Interviewer: The target is a bacterial homing endonuclease LAGLIDADG domain-containing protein, with this sequence: MTVLKKGKFKKRARRRPSVPGKEVNMLHPEYITGFCDGEASFSVTLSPRKKLWEVRPSFSVSQNKTSKGVLFQVKDFFGCGYIRPSLKDNTYKYEVRSLKDLTLKIVPHFEKYPLKTEKRKNFEGLRDIVNIMHRSEHLNPKGLKEIFRLMEKINPGSKKIYDRKRLRELMNV

The starting nanobody, numbered sequentially along its chain, is: DVQLQASGGGSVQAGGSLRLSCVASQNISSLTTMGWYRQVPGSQRERVALIGNDVTYYAGSVEGRFTISRDNAKNSIYLQMNNLKPEDSAVYYCRATLKRYYWGQGTQVTVSS

Backbone model:
């Protein structure tokens, strides 16, 4: 009399041992663009300084606390930038402000993998401003005037934030 | 290429603590992110903890019990694991990012009831 006692067997043959899950590879470039069409911000501000205006371009993505994991994947994809908490609204923000990183990493990506929503125009304005700054042309009145023109296309009403007389004075230096 | 050496695994009773270490072959300040993942046989590798510049991420199952940290002088990251549970038993892998993902060889953690 043969007694074979087979215990309870659970078959999980579809799983792959020792292989990393969905984080084995970087996000695909098209996923990055599609995500940024929905979630990214392309912005430029001017900050007054004693002798000049400081031009501050920025690329950013915000997510709530429970979704902040994707921001690490976006940061890993671009290889630059910072993730910071926003205390006011319980969110986290991935941001790239470095001219070097915007020029070498952000702009080339969206030129190769274009945005498909109205956000494409915001990117193009940022790109044009970043290119002016890369050539150091923002340090003279002609270049700064062009930057101000491009900012109005990105952020309608941006000239309401800045005193027009003061801006004209700085552009004439 | 980045090479990573993970260590500090072992056997411990439930409620115990372990500290994992991961040493990188190059300056960790030049890496985009680092982190710890874990895998049991037959399952996908799951994210445990990440560290970027100033921000950390923890999986919900380990938040409050595990702490990731970095030491630039020793070119290392650490995972302090407190109040360990049998469910934490796995091979723990460190990962670093420089243009792509680089993985350590893993270190076994076994938690007995």
């Amino acid at each position: 009399m043969t007694v074979l006692k087979k215990g309870k067997f659970k078959k999980r043959a579809r799983r792959r041992p020792s292989v990393p899950g969905k984080e084995v590879n970087m996000l695909h470039p098209e996923y990055i663009t599609g995500f940024c069409d929905g979630e990214a911000s392309f912005s430029v501000t001017l900050s007054p300084r004693k002798k000049l205006w400081e031009v501050r371009p920025s690329f950013s993505v915000s997510q709530n606390k429970t979704s902040k994991g994707v921001l690490f994947q976006v940061k890993d994809f671009f290889g630059c930038g910072y993730i910071r908490p926003s205390l006011k609204d319980n969110t986290y923000k991935y941001e790239v402000r470095s001219l070097k990183d915007l020029t070498l990493k952000i702009v080339p990506h969206f030129e190769k993998y274009p945005l498909k929503t109205e956000k494409r125009k915001n990117f193009e304005g940022l790109r044009d401003i970043v290119n002016i700054m890369h050539r150091s042309e923002h340090l003279n009145p002609k270049g700064l005037k062009e930057i101000f023109r491009l900012m109005e296309k990105i952020n309608p009403g941006s000239k309401k934030i800045y005193d027009r007389k003061r801006l004209r004075e700085l552009m004439n230096v | 290429d980045v090479q990573l050496q993970a260590s500090g695994g072992g056997s411990v009773q439930a409620g115990g603590s372990l500290r994992l270490s991961c040493v990188a072959s190059q300056n960790i300040s030049s890496l985009t992110t680092m982190g710890w993942y874990r895998q049991v046989p037959g399952s996908q590798r799951e994210r445990v903890a990440l560290i970027g510049n100033d921000v950390t991420y923890y999986a919900g199952s380990v938040e409050g019990r595990f702490t990731i940290s970095r030491d630039n002088a020793k070119n290392s990251i650490y995972l302090q694991m407190n109040n360990l549970k049998p469910e934490d038993s796995a091979v723990y892998y460190c990962r670093a990012t420089l243009k792509r993902y680089y993985w350590g060889q893993g270190t076994q953690v076994t938690v007995s009831s």

Designer: All structures and changes in binding here are computed predictions, and none has been checked by measurement.

Interviewer: The first round is G52→I + N53→I, in the nanobody's CDR2. What happens?

Designer: It is predicted to bind far worse. In the parent, the best design so far, G52 grazes the target's F72 and N53 rests against its Y82. With both isoleucines, no reliable binding pose emerges. Adjacent branched side chains may crowd this turn, though neither mutation can be blamed alone.

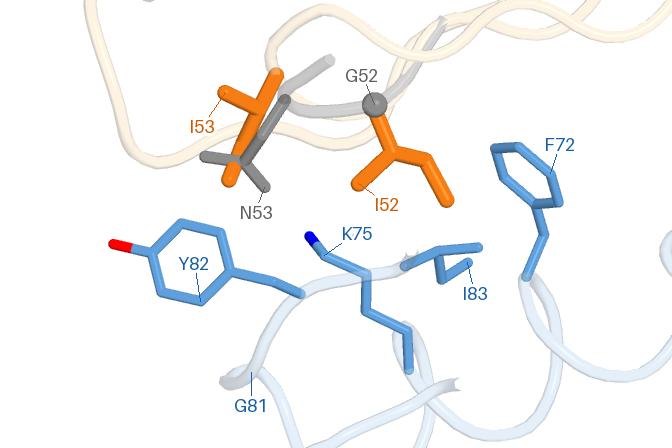
G52→I + N53→I laid onto the parent's pose near F72, K75 and Y82, with old side chains gray, new ones orange and target residues blue. Dashes in these pictures mark polar contacts in a single prediction; only those that persist from model to model count as bonds in the text.

Interviewer: What about T32→E, in CDR1?

Designer: That ranks far lower. The parent's T32 lies against the target's K75 and G79, and its backbone hydrogen-bonds to K75. Glutamate might seem a natural partner for lysine, but the complex no longer settles convincingly. Its length, or its charge near the target's D76, could be the obstacle.

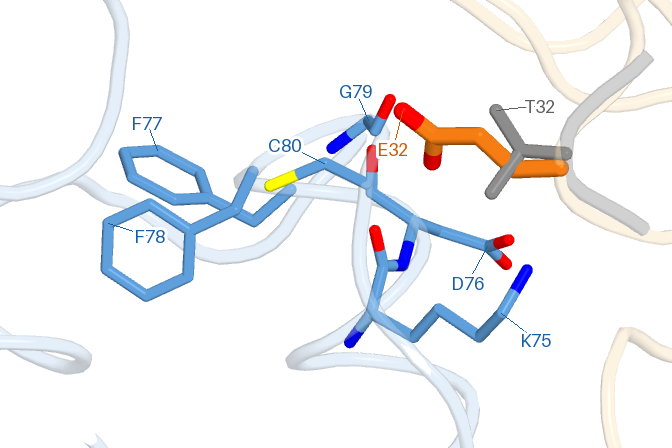
T32→E laid onto the parent's pose, near the target's K75, D76 and G79.

Interviewer: And a shorter acid there with a CDR2 mutation, T32→D + Y57→R?

Designer: Predicted binding is about unchanged, and the parent stays. The nanobody docks differently, however. D32 meets the target's Q73 instead of K75 and G79. Where Y57 covered the target's K68, G69 and F72, R57 touches M26 and hydrogen-bonds to the backbone of F77. This says little about either mutation in the original pose.

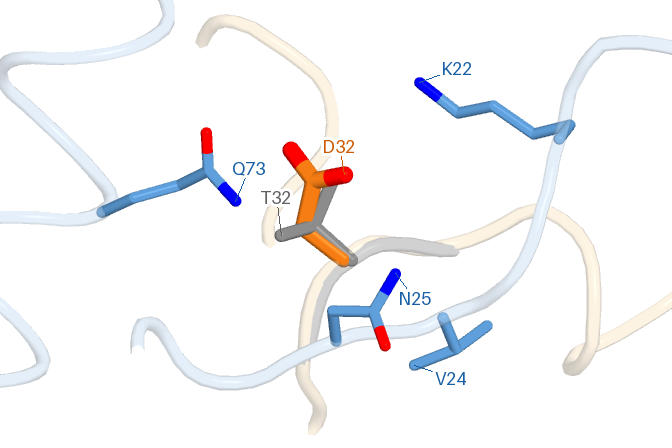
T32→D with the old binder laid onto the new pose, near the target's V24, N25 and Q73.

Interviewer: How does G52→A + N53→D fare?

Designer: It is predicted to strengthen binding, and becomes the parent. Alanine's methyl group sits against the target's F72, which glycine only brushed, while D53 trades asparagine's contact with Y82 for a salt bridge to R84. The pose shifts: the nanobody's T32 leaves K75 and G79, and its L31 takes over the backbone hydrogen bond to K75 and touches Y82. Both closer packing and charge pairing plausibly help, but their shares are unknown.

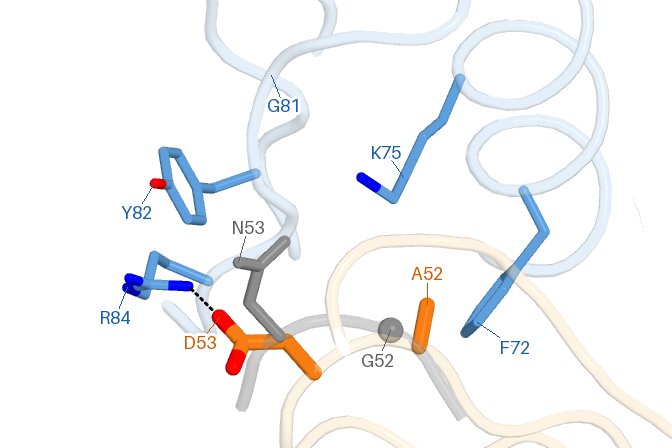
G52→A + N53→D near the target's F72, Y82 and R84.

Interviewer: What does Y57→F do to this new parent?

Designer: The model predicts worse binding. Y57 lies along the target's helix at K68, G69 and F72, whereas F57 meets G69 and Q73 in a different pose. Only a hydroxyl is removed, and no hydrogen bond from it is evident, so the contacts don't fully explain the loss.

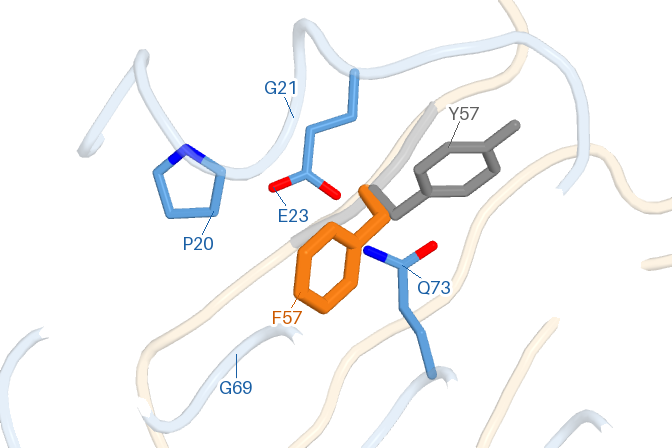
Y57→F with the old binder laid onto the new pose, near the target's E23, G69 and Q73.

Interviewer: What comes of D53→W?

Designer: It is predicted to impair binding severely. The parent's D53 pairs with the target's R84, and with tryptophan no dependable pose is found. A large neutral ring cannot make that salt bridge and may not fit beside the target's strand.

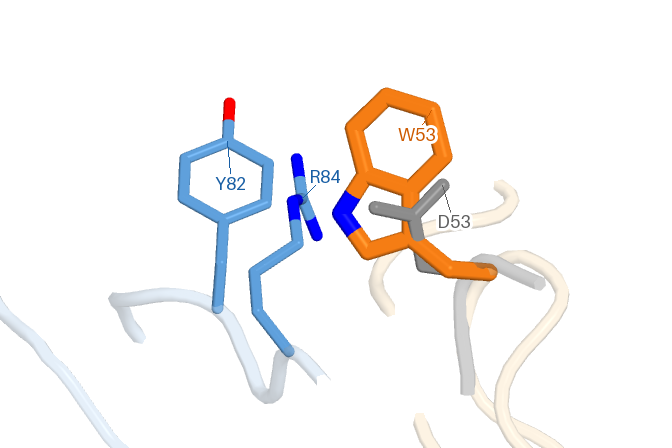
D53→W laid onto the parent's pose, near the target's Y82 and R84.

Interviewer: Back in CDR1, how about T33→L?

Designer: This ranks much lower. T33 hydrogen-bonds to the target's D76, which leucine's side chain cannot do. The nanobody moves to another pose, with L33 against the target's L170. That suggests the original site needs a small polar partner for D76.

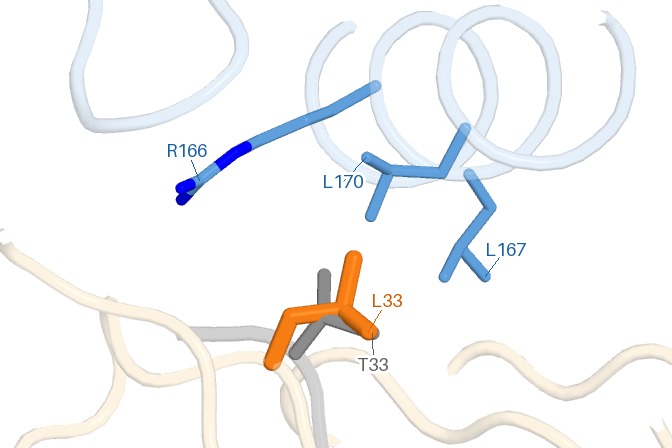
T33→L with the old binder laid onto the new pose, near the target's R166, L167 and L170.

Interviewer: And Y101→K, in CDR3?

Designer: Binding is predicted to weaken sharply. Y101 nestles against the target's N25, M26 and D76 and hydrogen-bonds to D76. Lysine could in principle pair with that aspartate, yet no credible pose results. A flexible chain probably cannot replace a broad ring that both fills the space and positions a hydroxyl.

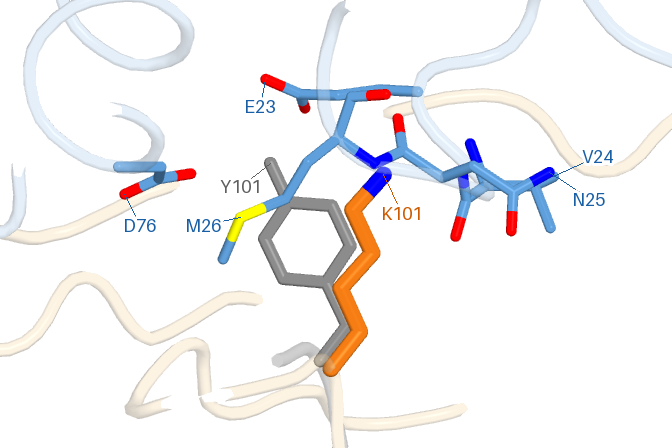
Y101→K laid onto the parent's pose, near the target's N25, M26 and D76.

Interviewer: What about a positive charge elsewhere in that loop, T97→R?

Designer: It too is predicted to bind much worse. T97 sits against the target's D76. Arginine keeps that contact and hydrogen-bonds to the aspartate's backbone, but forms no salt bridge. The pose shifts, and the nanobody's Y101 loses the target's N25. I infer that arginine is too long for this spot.

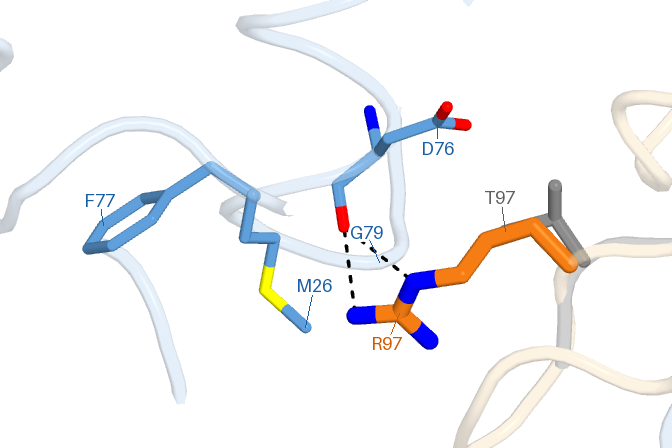
T97→R with the old binder laid onto the new pose, near the target's M26, D76 and F77.

Interviewer: How does L50→Y turn out, in CDR2?

Designer: It ranks lower than the parent. L50 makes a hydrophobic contact with the target's F72. Tyrosine, rather than stacking on that ring, only skims Q73 in a different pose. Leucine's size seems to suit the space better.

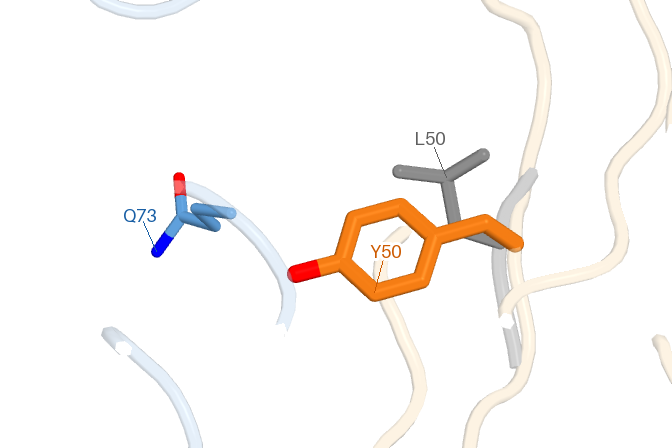
L50→Y with the old binder laid onto the new pose, near the target's Q73.

Interviewer: And V55→F + T97→L, spanning CDR2 and CDR3?

Designer: Together they are predicted to weaken binding. V55 fits among the target's F72, I83 and Y92. In the variant's different pose, F55 keeps F72 but exchanges the others for G69 and Q73, while position 97 moves from D76 to K75 and G79. Either larger side chain could be displacing the nanobody.

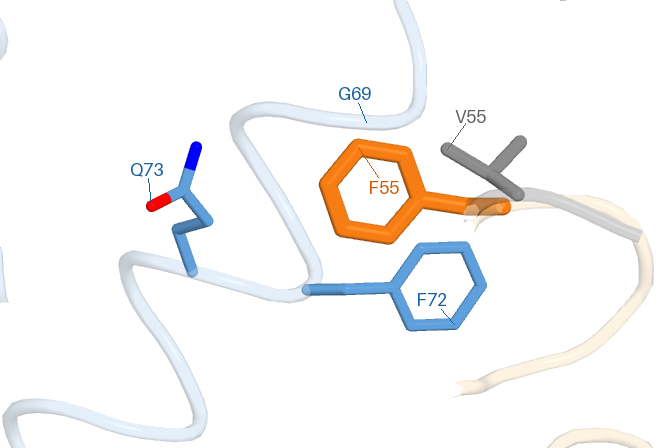
V55→F with the old binder laid onto the new pose, near the target's G69, F72 and Q73.

Interviewer: What happens with L98→I, in CDR3?

Designer: It ranks far lower. L98 only brushes the target's M26, and I98 has no lasting contact. As the pose shifts, the nanobody's L31 loses K75 and Y82, while its D53 gains a salt bridge to K75, contact with Y82 and a hydrogen bond to the I83 backbone. These exchanges don't explain so large a drop. Branching nearer the backbone might alter the loop's shape.

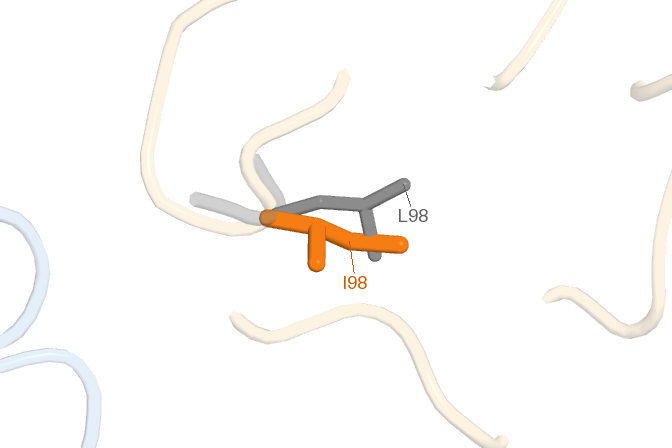
L98→I with the old binder laid onto the new pose, with no target residue close enough to draw.

Interviewer: What is the result of A52→D + T56→I?

Designer: The pair is predicted to impair binding greatly, and no trustworthy pose remains. In the parent, A52 touches the target's F72 and the backbone of T56 hydrogen-bonds to K68. Aspartate would put a charge against a hydrophobic ring, which looks unfavorable. Isoleucine could keep a backbone bond in principle, but may also contribute.

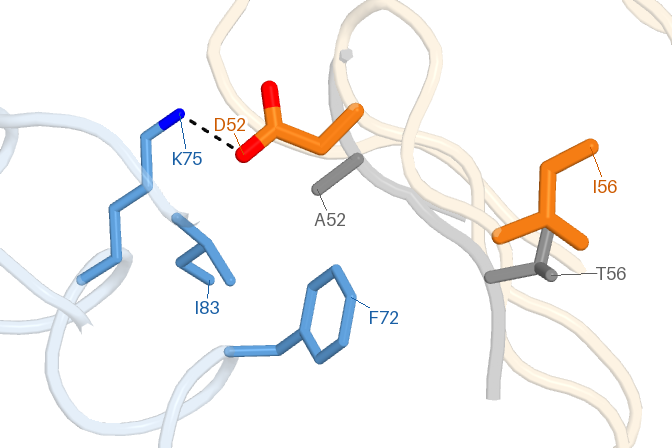
A52→D + T56→I near the target's F72, K75 and I83.

Interviewer: How about R95→K + T97→D + R100→K, all in CDR3?

Designer: The prediction is for far worse binding, without a well-defined complex. The parent's R95 forms a salt bridge with the target's D76, T97 lies against D76, and R100 grazes M26. Lysine keeps the charge but loses arginine's hydrogen-bonding geometry, and D97 would set one acid beside another. Repulsion is a likely cause, though it isn't isolated.

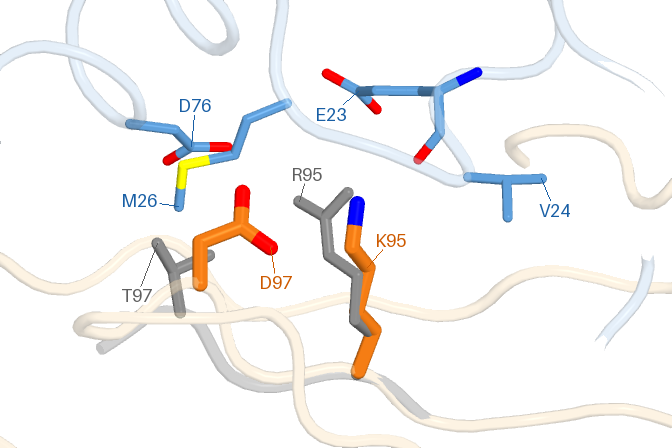
R95→K + T97→D laid onto the parent's pose, near the target's E23, M26 and D76.

Interviewer: And T33→S?

Designer: This one is predicted to improve binding, and is carried forward. Serine keeps threonine's hydrogen bond to the target's D76 while shedding a methyl group, which may let the loops settle more comfortably. The pose shifts: the nanobody's L31 releases K75 and Y82, T32 returns to K75, and D53 gains a salt bridge to K75 and contact with Y82. Similar D53 contacts appeared with L98→I, so they alone can't account for the gain.

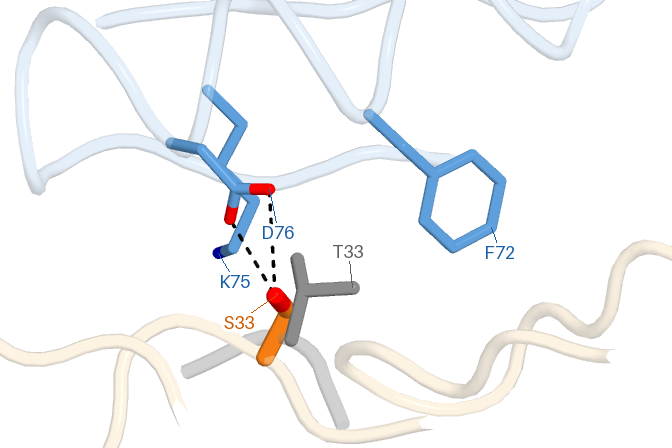
T33→S near the target's F72, K75 and D76.

Interviewer: What does R95→I + K99→Y + Y101→E do?

Designer: It ranks far below the new parent, with no convincing pose. R95 loses the charge behind its salt bridge to the target's D76. Y101, which hydrogen-bonds to D76 and also covers V24, N25 and M26, becomes an acid that could repel it. K99 has only a glancing contact with M26. Stripping D76 of partners probably matters, but the effects can't be separated.

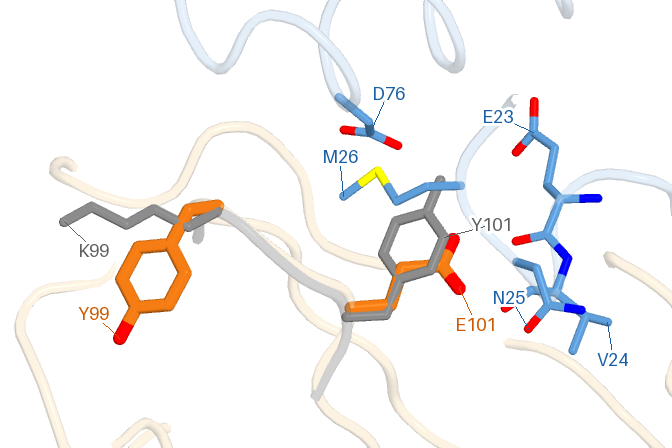
K99→Y + Y101→E laid onto the parent's pose, near the target's N25, M26 and D76.

Interviewer: And S33→L + D53→G?

Designer: Much weaker binding is predicted, and the model cannot place the nanobody reliably. Leucine removes the hydroxyl that bonds to the target's D76. Glycine removes the side chain of D53, a residue that pairs with K75, touches Y82 and hydrogen-bonds to the I83 backbone. Leucine at 33 already fared badly alone, so glycine's own cost is unclear.

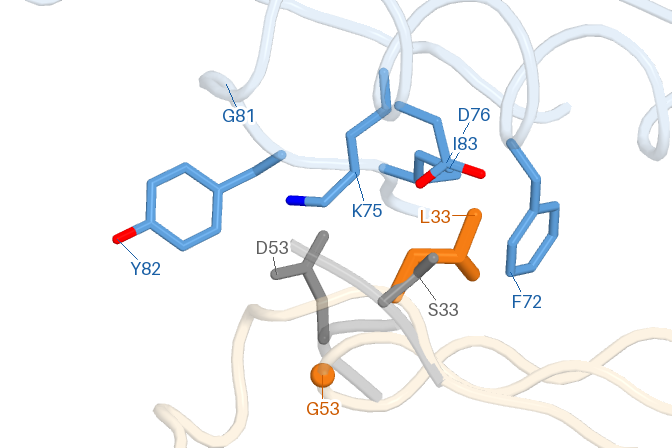
S33→L + D53→G laid onto the parent's pose, near the target's K75, D76 and Y82.

Interviewer: How does T32→N + T97→S + K99→G compare?

Designer: It is predicted to bind better and replaces the parent. T32 simply leaned on the target's K75. In a shifted pose, N32 hydrogen-bonds to the K75 side chain and backbone and to D76, and also touches G79. A neutral amide can both donate and accept, which suits neighboring opposite charges. S97 keeps the contact and hydrogen bond that this parent's T97 makes with D76, and G99, like K99, just skims M26. Asparagine shows the clearest contact gain, but the credit belongs to the combination.

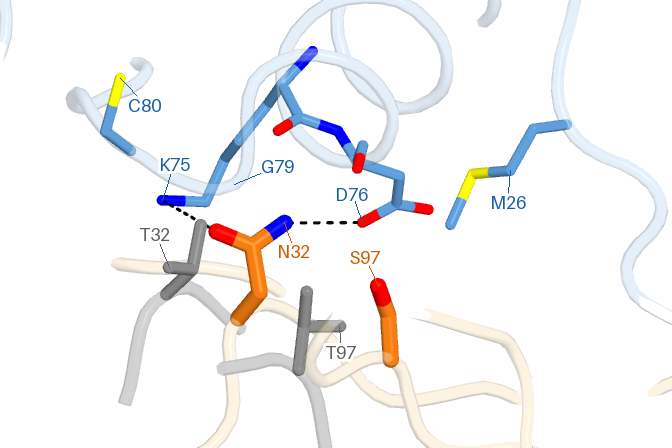
T32→N + T97→S near the target's K75, D76 and G79.

Interviewer: Which design is best overall?

Designer: That last one, which carries T32→N + T33→S + G52→A + N53→D + T97→S + K99→G. It is predicted to bind far better than the start, with a confidently modelled interface. Its sequence is: DVQLQASGGGSVQAGGSLRLSCVASQNISSLNSMGWYRQVPGSQRERVALIADDVTYYAGSVEGRFTISRDNAKNSIYLQMNNLKPEDSAVYYCRASLGRYYWGQGTQVTVSS

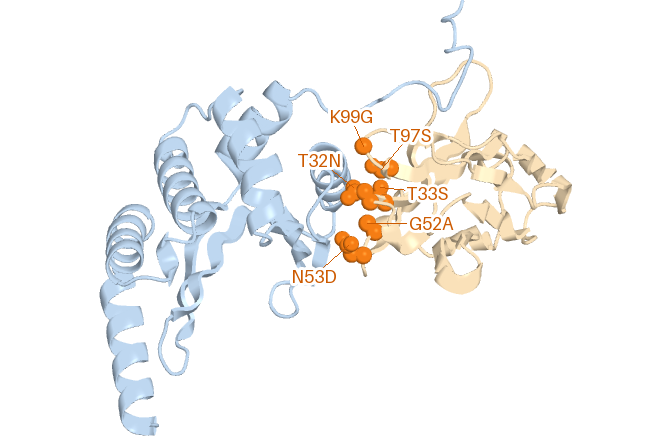
The whole final complex, with the target pale blue, the binder pale orange and side chains that differ from the start as orange spheres.

Interviewer: So what does this target want from a binder?

Designer: The predictions favor surrounding the target's D76 with hydrogen-bond donors. The nanobody supplies small polar side chains at N32, S33 and S97, a salt bridge from R95, and Y101, whose ring also covers the target's N25 and M26. The neighboring K75 is met by the amide of N32 and the short acid D53.

Around the target's F72, they favor compact hydrophobic side chains at the nanobody's L50, A52 and V55, with V55 also reaching the strands at I83 and Y92. Y57 lies along the helix, and the backbone of T56 bonds to the target's K68.

They disfavor added bulk at binder positions 33, 50, 53 and 97, glutamate at 32, replacing either tyrosine as tried here, and combinations that bring acids toward D76 or F72. Even L98, which hardly meets the target, is best kept. Opposite charge alone is not enough: the favored side chains also fit the space available.